Side-chain swaps in a nanobody against UPF0102 protein SAMN05421779_104404

The surface this nanobody covers on the Rhodospirillales UPF0102 protein SAMN05421779_104404 runs from a helical face, across a neighbouring strand, to a loop rich in proline and glutamate. It combines exposed hydrophobic side chains with acidic ones. All structures and binding outcomes here are predictions from a modelled interface, and none is measured.

Target sequence: MIETPPTADSKGRRAENVAALTLRFLGWQIEARRFTSGRGSGAGEVDLVARKGPVLAFIEVKARPTTTEALEAVTADQRQRIARAAEGWIAKHPSDAQAQIRFDVIAVPASGRPLHLADAWRPEPEDSAKPRERWRGFAQNT

Starting nanobody sequence: DVQLVESGGGLVQPGGSLRLSCAASESIFSFLLMAWYRQGPGEQRELVAVIFSSGKTIYADSVKGRFTISRDNAKNMVYLLMSNLRPEDTAVYYCNRSKNSPWGQGTQVTVSS

The predicted pose of the binder on its target:
């Protein structure tokens, strides 16, 4: 039997814990961690669901030194899964249909404070014919 | 800001049908969802139906199987097809989006018994 080394999941879990703590320090309420919805190829997943005032953010956390690198690490497939998680959240919490829904990225460097890229990307419309362009949000020091 | 204009309401008999329209002044399809709400006399505004950018839909239990939400990207329109209407569906109907947008005037639906 081959034993595996510590996985990327354990690194990601550590980065997620750091991000969640930082968000709470800055006044965010963590509504869920590792939220999942649906099944199979239609499944949604996101690292954090957090609220501050009118904003409801679906947040992906990446162990990267910069927000640019963290955003680049969120693949198109992951963005699709995160959008499905947001749909699943609204299905369970219909009053949140009126929230300011946002898709954020948090970079967690090996040293230094996490960097929060607000409004990092937006889901592509079902019928969009034009290429989706990457949106750049605003970095927030934590 | 996006302006949203509701239309298509009217007086209809129980069991009848209406199609409501929501016209937007600019593209509405870069956001996660669009929704219909309604407010009956003396009541709070309630969610009726949601359509996501993916095309998935959600309905309030009271309207499931009778109402259909849809959208037309080319026309910047969202629709609510209401079938088998009941007196309790009498309300002002509003469309809105996932961001905090001002409410429009709405469109009155009256189902007389």

Residues are numbered sequentially along each chain, without an antibody numbering scheme. At the start, the binder's CDR1 places F29 against target P125, L32 against I101, and L33 against I90 and A97. In CDR2, binder F52 and I58 cover the helix around target I90, while binder S54 and K56 make polar contacts with target E87. Framework residues Y37 and L47 meet target Q98 and P94, respectively. Each step makes one swap in the parent sequence, meaning the best design up to that point.

The first swap, S98K in CDR3, seems to hurt predicted binding. The serine lies at the edge of contact with target A97, Q98 and A99. Lysine only grazes Q98 and A99, and the binder shifts on the target. A long, charged side chain apparently finds no partner here to repay the cost of accommodating it, so serine stays.

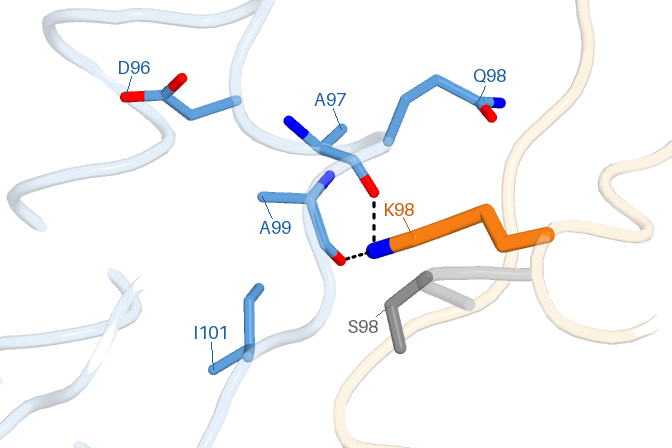
S98K near target A97, Q98 and A99, with the old binder laid onto the new pose, the old side chain gray, the new one orange and target residues blue. The close-ups each come from a single predicted structure, whose polar contacts are dashed; the text goes by what most predictions agree on, which may be fewer bonds.

S98V gives a binder predicted to be far looser than the parent sequence. The serine's light contacts with target A97 through A99 give way to a model that cannot place the binder reliably. A branched, nonpolar side chain may suit this site poorly, though there are no dependable contacts to confirm that.

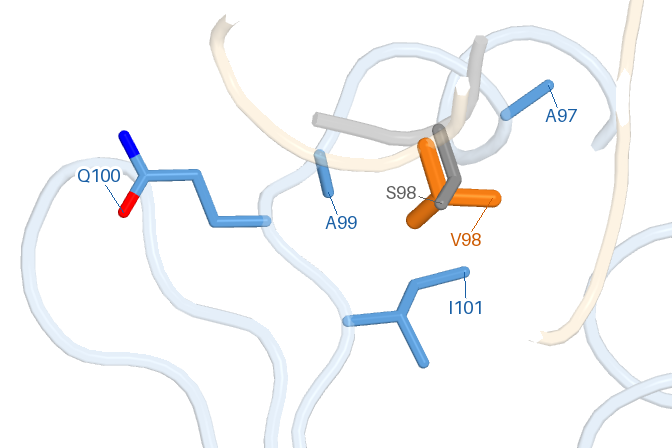
S98V with target A97, A99, Q100 and I101.

The S98M change seems to hurt badly in the prediction. Methionine is flexible and unbranched, yet it too leaves the binding position uncertain. Branching alone therefore cannot explain both losses, and removing a polar group near target A97 through A99 is a plausible common cause.

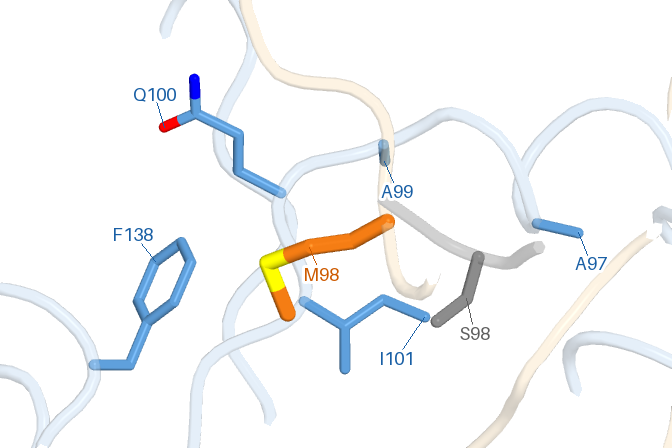
S98M with target A97, A99, Q100, I101 and F138.

Put simply, F52S in CDR2 is expected to make the binder stick less tightly. The phenylalanine ring rests against target E87 and I90, whereas the serine variant has no trustworthy placement. Serine is probably too small and polar to replace the ring's cover of this helix.

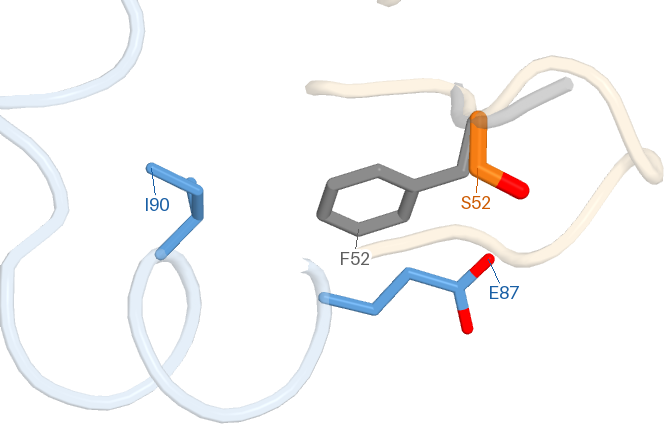
F52S beside target E87 and I90, with the variant laid onto the earlier design's pose.

Predicted affinity following S54K turns out lower. Binder S54 donates a hydrogen bond to target E87. Lysine might seem a natural match for the surrounding glutamates, but it only brushes E87, E124 and E126. The binder moves, bringing its S53 against target P125, which apparently does not make up for the lost hydrogen bond. The starting design remains the parent sequence.

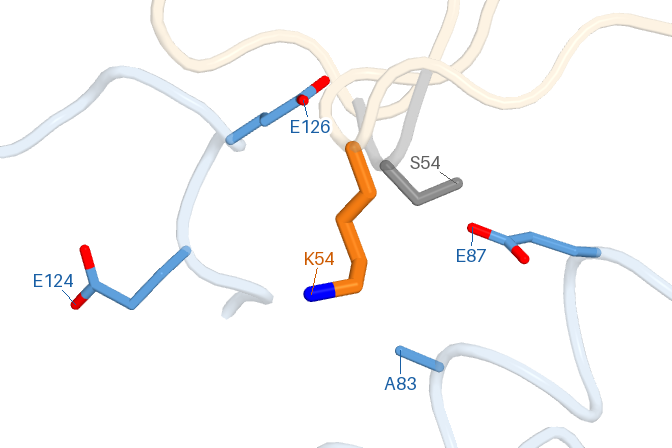
S54K among target A83, E87, E124 and E126.

With S53V in place, the binder is predicted to outbind the parent sequence by a wide margin. Serine at this CDR2 position has a backbone-to-backbone hydrogen bond with target E126. Valine instead lies against P123, E124 and P125 in the target loop, and binder L32 gains contact with target A86. Proline rings offer nonpolar surface, and covering it with a compact hydrophobic group appears to be worth more than the earlier hydrogen bond. S53V is carried forward.

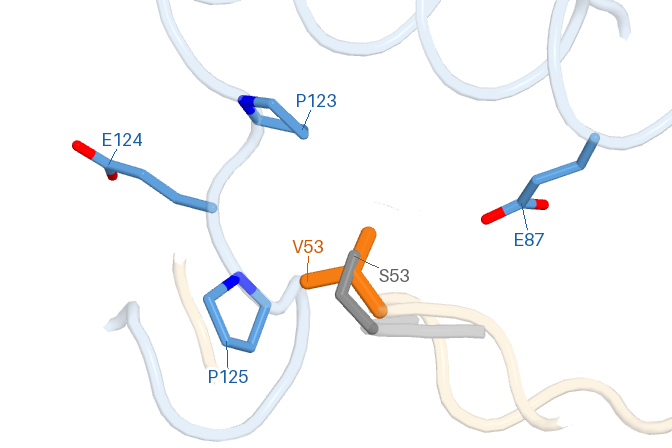
S53V with target E87, P123, E124 and P125.

The next swap, F52K, seems to hurt modelled binding severely. The ring that covers target E87 and I90 is gone, and the model finds no reliable arrangement for the complex. Lysine could in principle pair with E87, but this result and the serine result together suggest that the position needs a broad nonpolar surface over I90. F52 is retained.

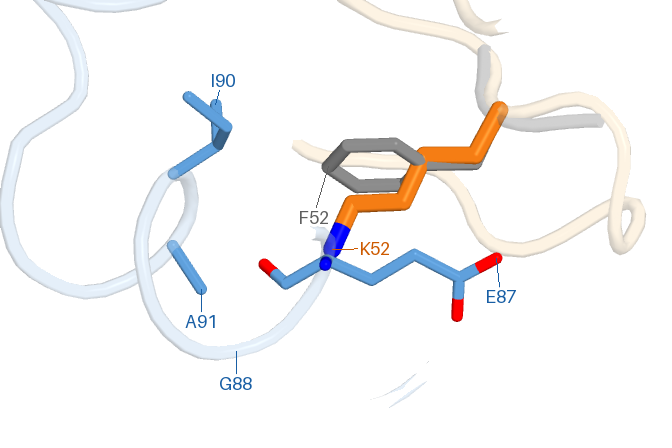
F52K near target E87, G88, I90 and A91, with the variant laid onto the earlier design's pose.

S98R yields a binder computed to be much looser than the parent sequence. In the parent, which now carries V53, binder S98 contacts target I101. Arginine rests on Q100 instead, and binder L32 loses its contact with target A86. As with lysine, a long cationic side chain seems hard to fit here without disturbing other parts of the interface.

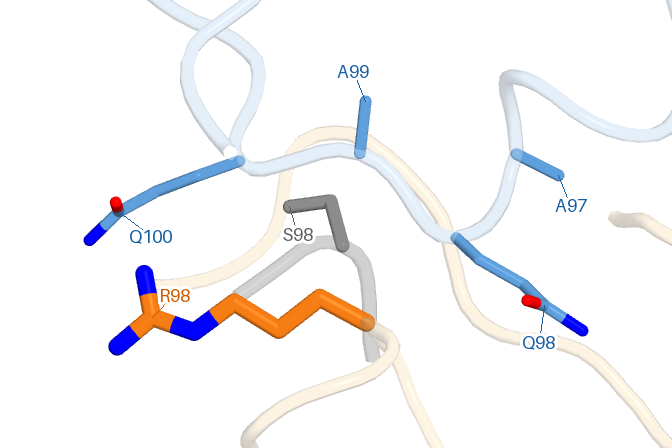
S98R beside target A97, Q98, A99 and Q100, with the old binder laid onto the new pose.

The S98N change seems to help predicted binding. Asparagine trades the serine's contact with target I101 for contacts with A99 and Q100, and binder L32 now also reaches target P123. A fairly compact, neutral, polar side chain appears to suit the entrance to the target strand in a way that the nonpolar and long charged ones do not. S98N joins S53V in the parent sequence.

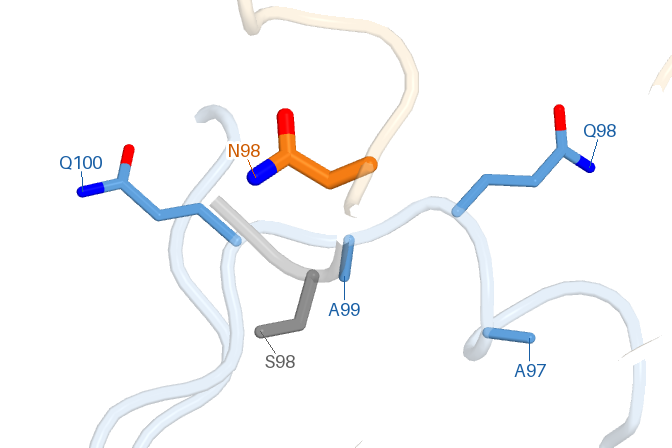
S98N beside target A97, Q98, A99 and Q100, with the old binder laid onto the new pose.

In short, L32F in CDR1 is expected to leave the binder sticking about as tightly as before. Leucine already sits against target A86, I101, F103 and P123. Phenylalanine keeps those contacts and adds E87, while binder N98 loses touch with target A99. This hydrophobic patch seems to accept either side chain, with little to gain from the larger one. Leucine stays.

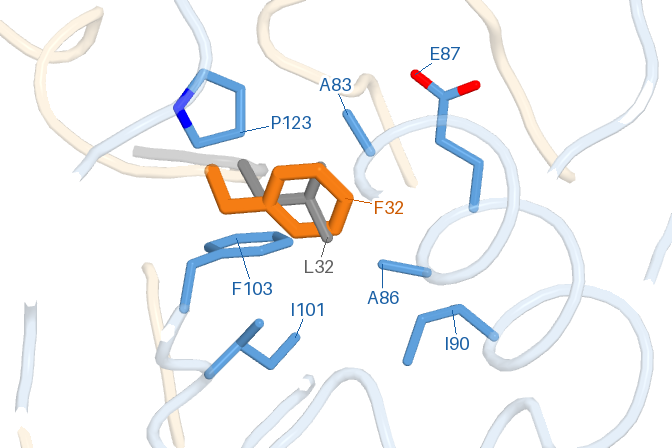
L32F among target A86, E87, I101, F103 and P123.

Computed affinity following N100Y comes out higher. Asparagine at this CDR3 position hardly reaches target P54, whereas tyrosine settles against both P54 and Q100. An aromatic ring is a good partner for proline and for the flat amide of glutamine, and its extra reach plausibly extends the interface. N100Y is kept alongside S53V and S98N.

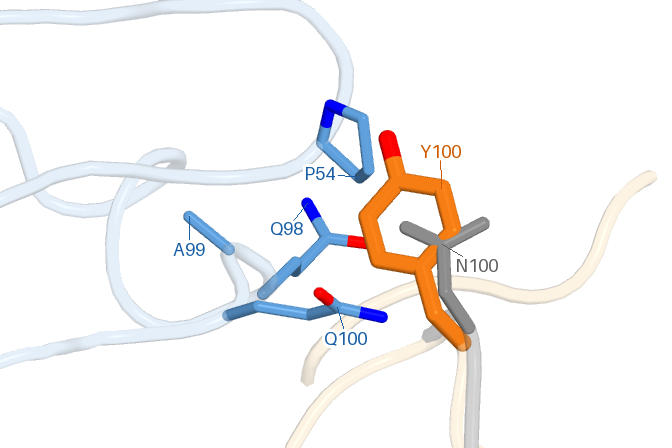
N100Y with target P54, Q98, A99 and Q100.

With K56R in place in CDR2, the modelled binder appears to match the parent sequence. Lysine forms a salt bridge with target E87, while arginine only skims E87, G88 and A91. Elsewhere, binder S30 gains contact with target R122, and binder V53 loses target P123. These changes may offset one another, or the salt bridge may contribute little. The swap is not adopted.

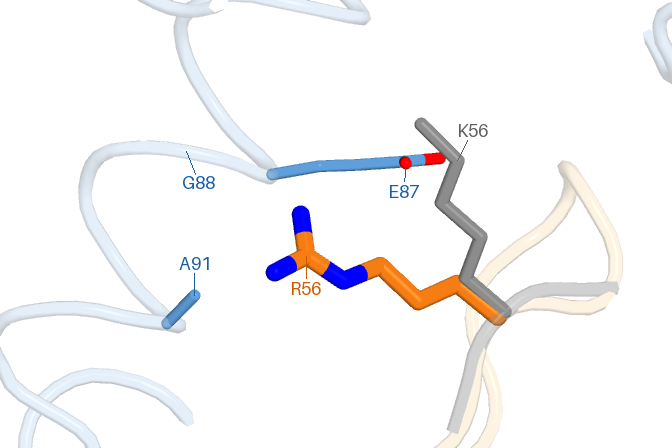
K56R near target E87, G88 and A91.

V50Y, also in CDR2, seems to weaken predicted binding. Valine contacts target A97, and tyrosine reaches I90 as well. Binder S30 and V53 pick up target R122 and E124, respectively, but binder I58 loses I90 and binder L32 loses P123. The large ring probably competes with its neighbours for the helix, exchanging established hydrophobic contacts for less useful ones. Valine remains.

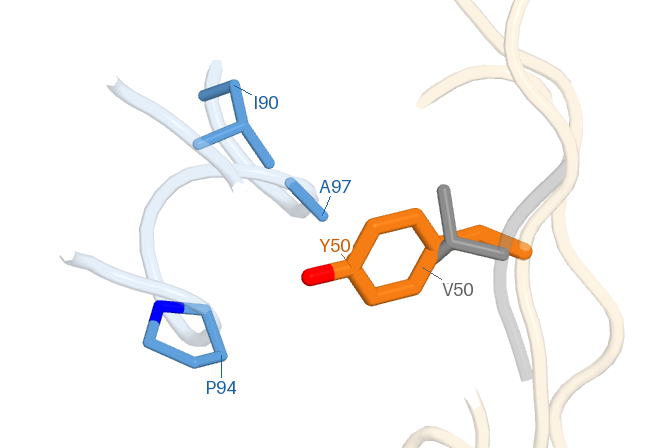
V50Y with target I90, P94 and A97.

F29T in CDR1 gives a binder predicted to be on par with the parent sequence. Threonine contacts target P125 just as phenylalanine does, although binder V53 slips away from target P123. An aromatic ring therefore seems unnecessary for this contact with the loop. With no gain from the swap, F29 is kept.

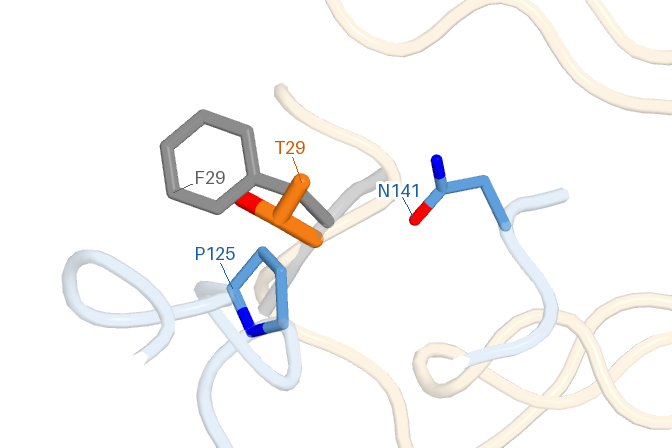
F29T with target P125 and N141.

The S30N change seems to do nothing to modelled binding. Both serine and asparagine at this CDR1 position make only glancing contact with target R122 and P123. The position appears too peripheral for an exchange between small polar residues to matter, and the parent sequence is unchanged.

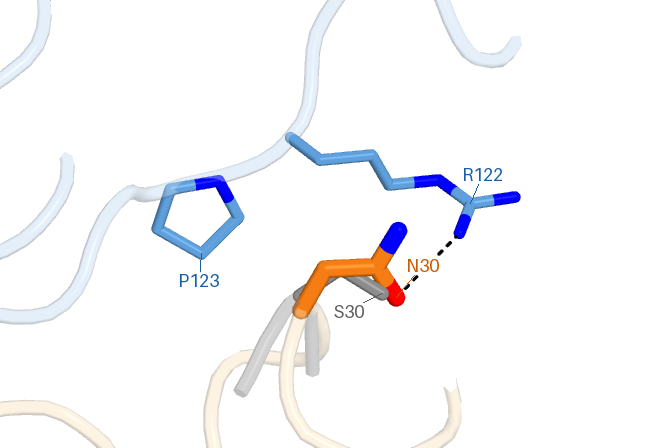
S30N near target R122 and P123.

Put simply, N98H is predicted to make the binder stick much as it did before. Histidine keeps the asparagine's contacts with target A99 and Q100, though binder Y100 no longer rests on Q100. Histidine is polar, often neutral and shorter than lysine or arginine, so its tolerance fits the other results at this position. Asparagine stays.

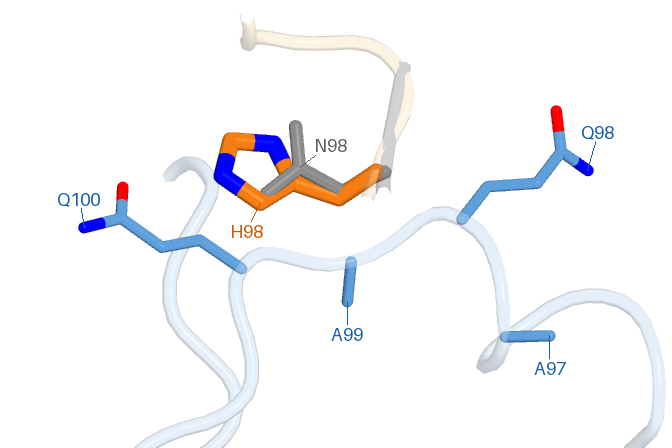
N98H beside target A97, Q98, A99 and Q100.

The best design overall is S53V/S98N/N100Y. It is predicted to bind far better than the starting nanobody, and its interface is modelled with confidence.

Final sequence: DVQLVESGGGLVQPGGSLRLSCAASESIFSFLLMAWYRQGPGEQRELVAVIFVSGKTIYADSVKGRFTISRDNAKNMVYLLMSNLRPEDTAVYYCNRNKYSPWGQGTQVTVSS

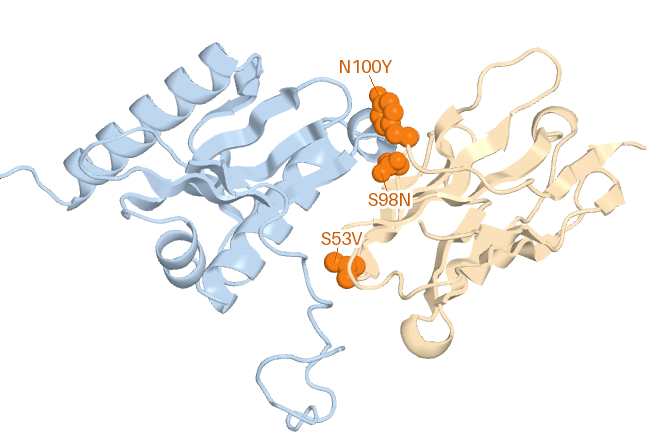
The whole final complex, with the target pale blue, the binder pale orange and the side chains that differ from the start shown as orange spheres.

The predictions favor a binder that lays nonpolar side chains across the target's helix, strand and proline-rich loop. Binder position 53 gives the largest gain, with a compact hydrophobic valine against target P123 and P125. Position 52 does best with its phenylalanine over target E87 and I90, and position 32 accepts leucine or phenylalanine against target A86, I101, F103 and P123. Binder L33, V50 and I58 complete the hydrophobic cover, although L33 and I58 are untested.

In CDR3, the predictions favor a moderately sized polar residue, asparagine or histidine, at position 98 beside target A99 and Q100, and a tyrosine at position 100 that reaches target P54. Between them, the untested binder K99 makes a backbone hydrogen bond with target Q98. At target E87, the short hydrogen bond donor at binder position 54 looks worth preserving, while the salt bridge from position 56 seems more dispensable. Binder positions 29 and 30 tolerate the swaps tried.

The changes to avoid, on these predictions, are nonpolar or long cationic side chains at binder position 98, serine or lysine in place of the ring at 52, and a bulky ring at 50. Although the target surface carries several glutamates, none of the swaps that add a positive charge improves predicted binding.